Student: The target is a DUF1828 domain-containing protein from Flavonifractor sp. An82, with this sequence: MKRGSLMKSTDMKIVEIAEAQGWGVSIIDGEYEFETYSPAGEDFIFSIPTNDDPSYVVGSIINYADSFDVDEHVELWIGGRGQNGIPSSIRELVEDAEEIKSMLDDLAEAMRKLVHKEW

The starting nanobody is: QVQLVESGGGVVQTGDSLMLSCTVSGHISRRARMGWFRQTPRKQREFVAAIGSNGDRTIYGNSVKGRFTVSRDNAKNMVYLRMNSLKPEDTAVYFCAVDDRPVGTASIPEYYDYWGQGTQVTVSS

Structure prediction before any mutation:
Amino acid sequence: MKRGSLMKSTDMKIVEIAEAQGWGVSIIDGEYEFETYSPAGEDFIFSIPTNDDPSYVVGSIINYADSFDVDEHVELWIGGRGQNGIPSSIRELVEDAEEIKSMLDDLAEAMRKLVHKEW
Amino acid sequence: QVQLVESGGGVVQTGDSLMLSCTVSGHISRRARMGWFRQTPRKQREFVAAIGSNGDRTIYGNSVKGRFTVSRDNAKNMVYLRMNSLKPEDTAVYFCAVDDRPVGTASIPEYYDYWGQGTQVTVSS
């Protein structure tokens, strides 16, 4: 998949790992944008600034993943509407948020392995 | 300053199709996610559909999945909602919204930075 004319070799490794974990990755306006579907069909996105030092980018990904709070996500969704049609029940909402956390944790672990192995 | 203007609303019959358009003026991020929401007088806003920045990733609320299609034309700064098989339950004011720097899930209205004034869709039985 093309990422644009500004892609560097460090960007390629981060993108390859994220895509192997099931994330779509775009690099635009100086940021990585990570995107995936949750089990309930939500389009989940987060962004990390690019950096010439790949360990900084990996650290930022890990920090974002560690900061994702399942209870906070559920409370925000319920407090906002509670009947958006995605997810369609409180049980599905909780399961979806837990899977988002799991997908983020898996991505962070894959990134830790990259740093340990190559940097 | 970003402004969103919805158009294409109207009164239609059950089973009809209708297409809404949203014109976005002003500068938005190339990363922007676009959403459609709807509101009736007695309920809070309901998520209808969203589309990612490149147009490839779409999501739909469960009540409209299979009947509605969201699309965008980034060259024209336009977002569309094609509504098929309309039902009286689809009667609402429809809002276009921009999530300029997307974070998190698309269905949460608090993540959207800019909102249109809305266009009324009324579906007669």

Tutor: All structures and effects on binding here are computed predictions, not measurements.

Student: Numbering each chain sequentially, what does the first step, I108L+E110S in the binder's CDR3, do?

Tutor: It is predicted to weaken binding greatly. I108 packs against the target's helical L76 and W77, while E110 only grazes target R81. The variant has no reliable placement, so its new contacts are unknown. Leucine's different branching may fit poorly, but the lost charge could also matter.

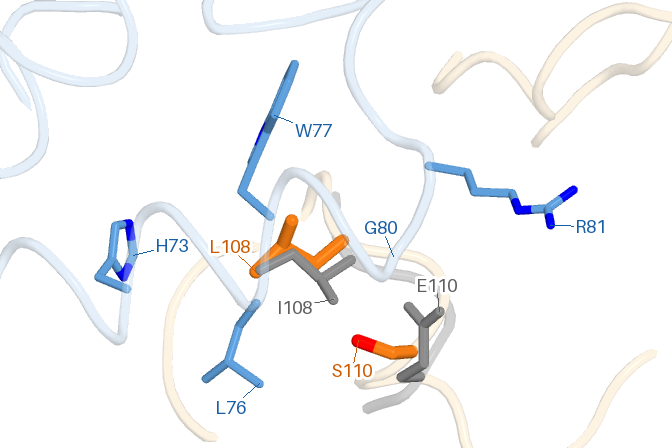
I108L+E110S near target L76, W77 and R81, with old side chains gray, new ones orange and target residues blue. The close-ups each come from a single predicted structure, whose polar contacts are dashed; the text counts only contacts that most of the models share.

Student: What about T58Y+T105N?

Tutor: Predicted affinity is far lower. In CDR2, T58 hydrogen-bonds through its backbone to target Y37. In CDR3, T105 nestles against target E42, F44 and H73. No convincing complex emerges. Asparagine may be too polar for that partly aromatic site, though the bulky tyrosine could be responsible instead.

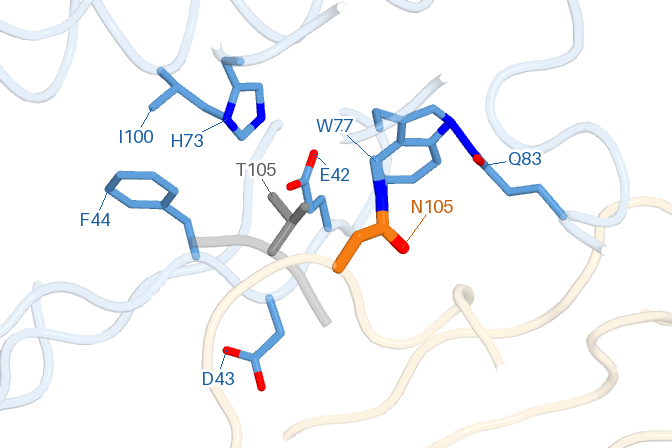
T105N beside target E42, F44 and H73.

Student: And S107H by itself?

Tutor: This is a much poorer predicted binder. S107 in CDR3 hydrogen-bonds to target E42, to N84 through its own backbone, and to the backbone of I86. With histidine, the nanobody's position becomes uncertain. A ring probably cannot fit where the small hydroxyl reaches its partners.

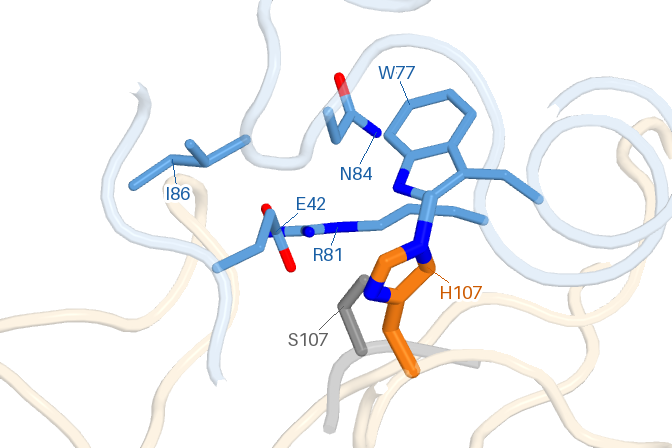
S107H among target E42, N84 and I86.

Student: How does S53H+I59H fare in CDR2?

Tutor: The pair is predicted to weaken binding sharply. S53 has no consistent target contact, while I59 rests against target D43. The variant cannot be placed with confidence. Either ring might crowd the interface or disturb the loop, and this step cannot separate them.

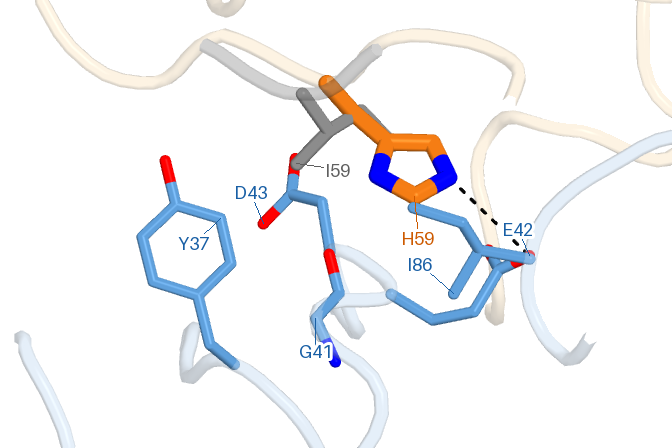
I59H near target Y37, D43 and I86.

Student: What happens with S107T+Y111F?

Tutor: Predicted affinity falls a long way, leaving no dependable binding arrangement. Y111 in CDR3 lies against target L76, a contact phenylalanine could in principle retain. Threonine keeps the hydroxyl at 107 but adds a methyl group. Given the histidine result, I suspect crowding there, although neither mutation is isolated.

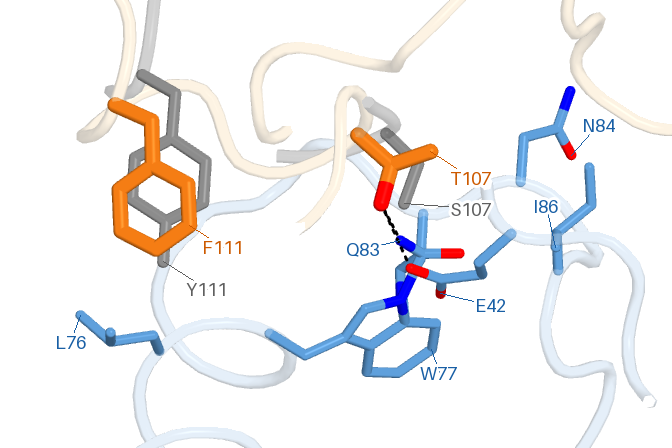
S107T+Y111F with target E42, L76, N84 and I86.

Student: Next is R101G+S107L.

Tutor: That makes a far poorer predicted binder, with no trustworthy complex. Glycine removes the salt bridge from R101 in CDR3 to target E31, and leucine removes the hydrogen-bonding hydroxyl at 107. Either loss could be enough. The starting sequence remains the working design.

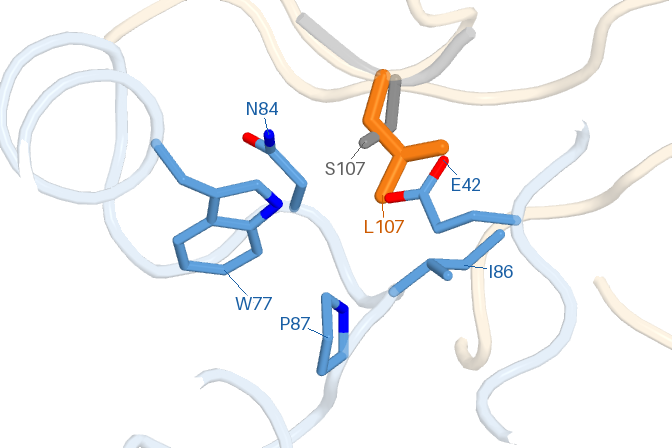
S107L laid onto the earlier pose, near target E42, N84 and I86.

Student: What does T105V do?

Tutor: It is predicted to strengthen binding, and it enters the working design. Valine packs against the same target residues as threonine: E42, F44 and H73. It has nearly the same shape, with a methyl replacing the hydroxyl. The site therefore seems to prefer a nonpolar group, which also fits the earlier asparagine result.

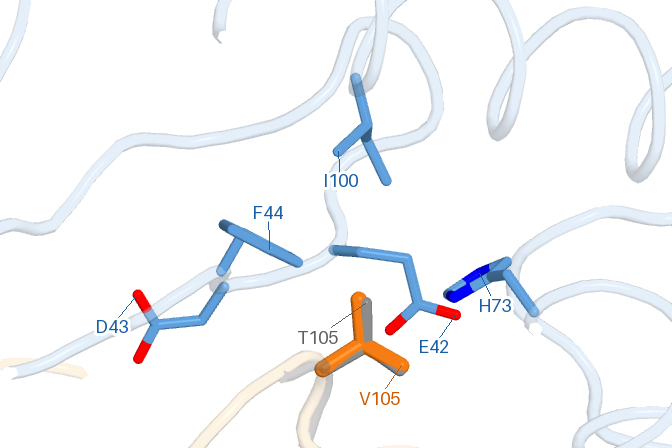
T105V against target E42, F44 and H73.

Student: And D56R, in CDR2?

Tutor: Predicted affinity is much lower, and the variant finds no well-defined position. D56 makes no lasting target contact, so the contacts do not explain this. Perhaps reversing the charge beside the binder's R57 unsettles the loop.

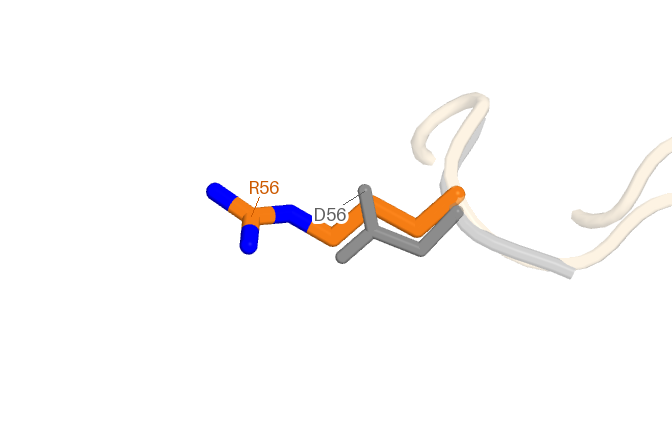
D56R laid onto the earlier pose, with no target residue close enough to draw.

Student: What comes of I59S+A106G?

Tutor: The result is a better predicted binder, and both mutations join the working design. I59 packs against target D43 and I86, whereas serine only brushes those and G41. At 106 in CDR3, glycine skims target E42 and D43 just as alanine does.

Elsewhere, binder R57 gains packing on target D43 and binder V103 on target Y64, while binder R33 loses its salt bridge to D43. Smaller residues may let the loops settle differently, but neither mutation can take the credit alone.

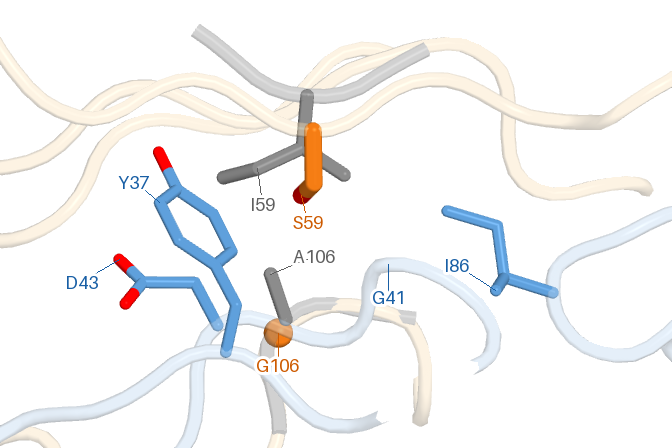
I59S+A106G near target G41, D43 and I86.

Student: How about R30Y+S107D?

Tutor: Together they are predicted to weaken binding severely, and no credible complex forms. R30 in CDR1 packs against target D29 and makes a salt bridge with it, which tyrosine cannot do. S107 now hydrogen-bonds to target E42, W77 and the I86 backbone. Aspartate would put a negative charge beside E42, so both mutations have plausible costs.

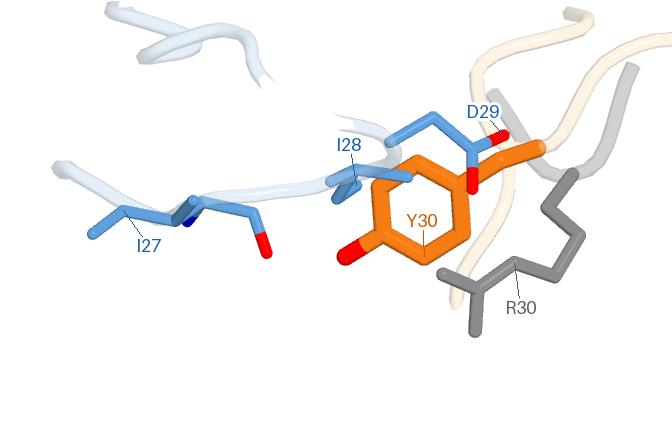
R30Y laid onto the earlier pose, beside target I28 and D29.

Student: What does D56R do in the present working design?

Tutor: Again, predicted affinity is far lower, with no settled placement. D56 now just grazes target Y37, hardly enough to explain the loss. The repeat suggests an indirect role for aspartate or a poor tolerance of arginine here.

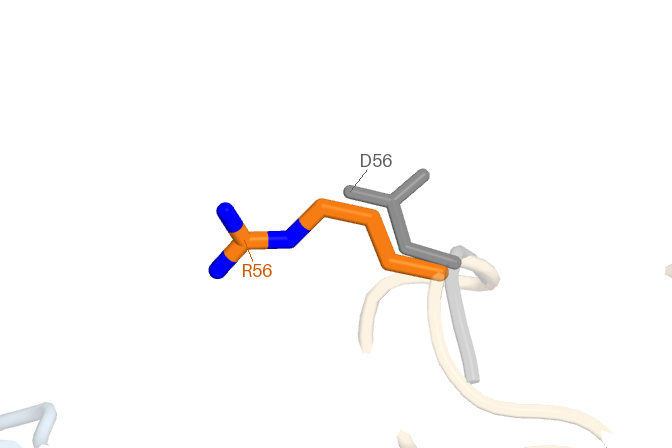
D56R laid onto the earlier pose, with no target residue within drawing range.

Student: And S59F?

Tutor: It is a poorer predicted binder, so serine stays. Phenylalanine packs against target E42 and D43, replacing serine's light touches on G41, D43 and I86. Binder E110 gains packing on target G80, but binder V103 loses target Y64. An aromatic ring may be a poor partner for this acidic patch, and its bulk may shift CDR3. More contact need not mean a better fit.

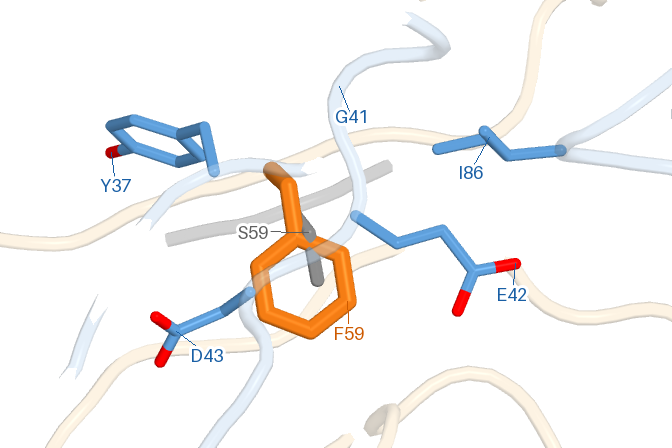
S59F near target G41, E42, D43 and I86.

Student: What about V105L?

Tutor: That mutation is predicted to weaken binding drastically. Valine sits against target E42, F44 and H73, while the leucine variant has no reliable position. Being nonpolar is apparently not enough. The site seems to need the compact shape of valine and threonine, which branch close to the backbone, unlike leucine and asparagine.

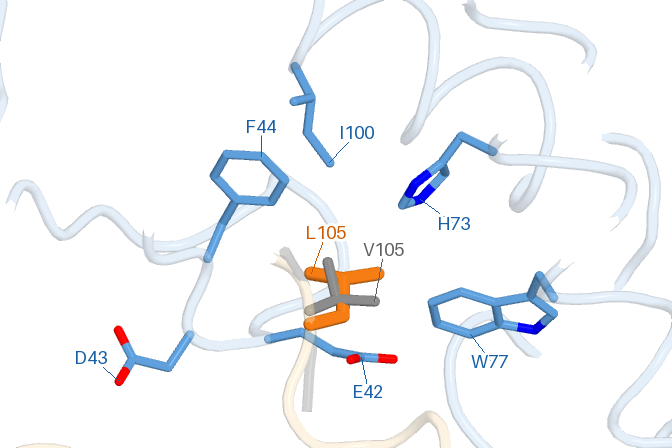
V105L beside target E42, F44 and H73.

Student: How does G55P+Y111F turn out?

Tutor: Predicted affinity is higher, and both mutations pass into the working design. Position 55 in CDR2 has no regular target contact as glycine or proline. F111 keeps tyrosine's packing against target L76. Binder E110 gains packing on target G80, while V105 loses it on target F44.

Proline may stiffen CDR2, and phenylalanine may suit the nonpolar leucine, but their shares are unknown. Since F111 is tolerated here, S107T looks the likelier cause of the earlier pair's loss.

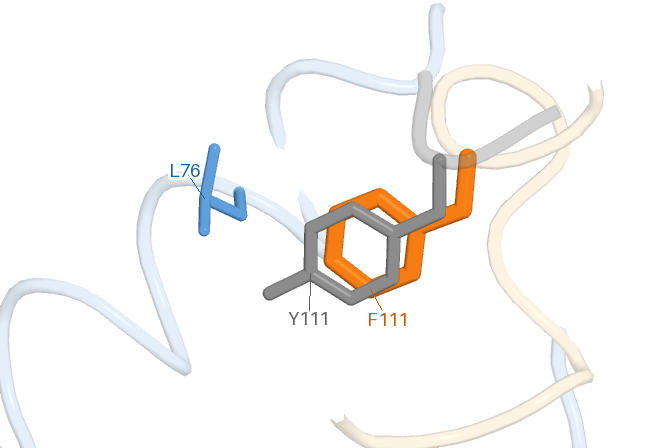
Y111F next to target L76.

Student: And R33F+N54H?

Tutor: This variant is a much poorer predicted binder and cannot be confidently positioned. R33 in CDR1 hydrogen-bonds to the backbone of target D43, a bond phenylalanine's side chain cannot make. N54 in CDR2 only brushes target E35. Losing the hydrogen bond is a plausible cause, but histidine may contribute.

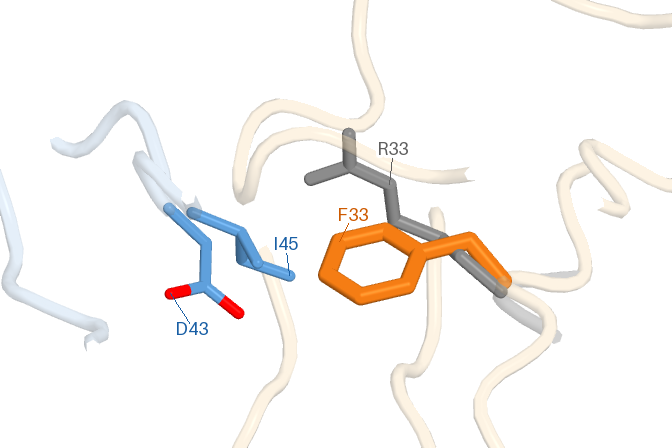
R33F laid onto the earlier pose, near target D43 and I45.

Student: Which design is best overall?

Tutor: The one carrying G55P+I59S+T105V+A106G+Y111F. Its predicted affinity is far higher than the starting nanobody's, though the modelled interface is only moderately confident. Its sequence is: QVQLVESGGGVVQTGDSLMLSCTVSGHISRRARMGWFRQTPRKQREFVAAIGSNPDRTSYGNSVKGRFTVSRDNAKNMVYLRMNSLKPEDTAVYFCAVDDRPVGVGSIPEFYDYWGQGTQVTVSS

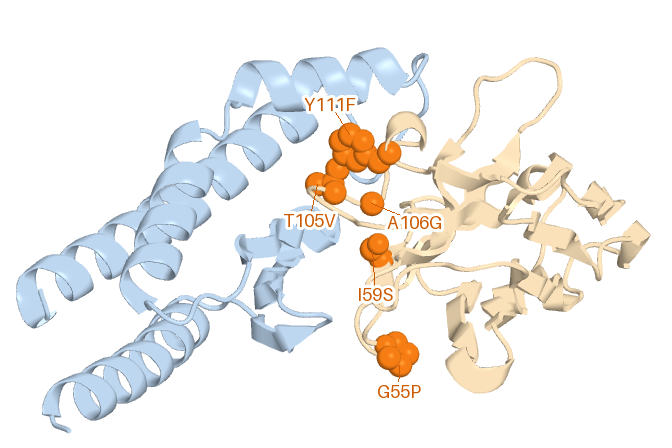
The final complex, with the target pale blue, the binder pale orange and side chains differing from the start as orange spheres.

Student: What does this target want from a binder?

Tutor: The predictions favor arginines facing its acidic strands and loop. Binder R30 pairs with target D29, R31 with E31 and E33, R57 with E35 and D43, and R101 with E31. Binder R33 hydrogen-bonds to the D43 backbone. None of these arginines is mutated alone, so their individual importance is uncertain. Backbone hydrogen bonds also join binder T58, G104 and framework F47 to target Y37, I45 and N84, respectively.

In CDR3, they favor compact, nonpolar valine at 105 against target E42 and H73, and serine at 107 to hydrogen-bond with target E42. Hydrophobic I108 covers target L76 and W77, with F111 also on L76. Small residues at 59 and 106, and proline at 55, belong to favorable pairs.

The clearest things to avoid are arginine at 56, phenylalanine at 59, leucine at 105 and histidine at 107. Every variant that replaces S107 is a much poorer predicted binder, so the predictions favor keeping that small hydroxyl in place.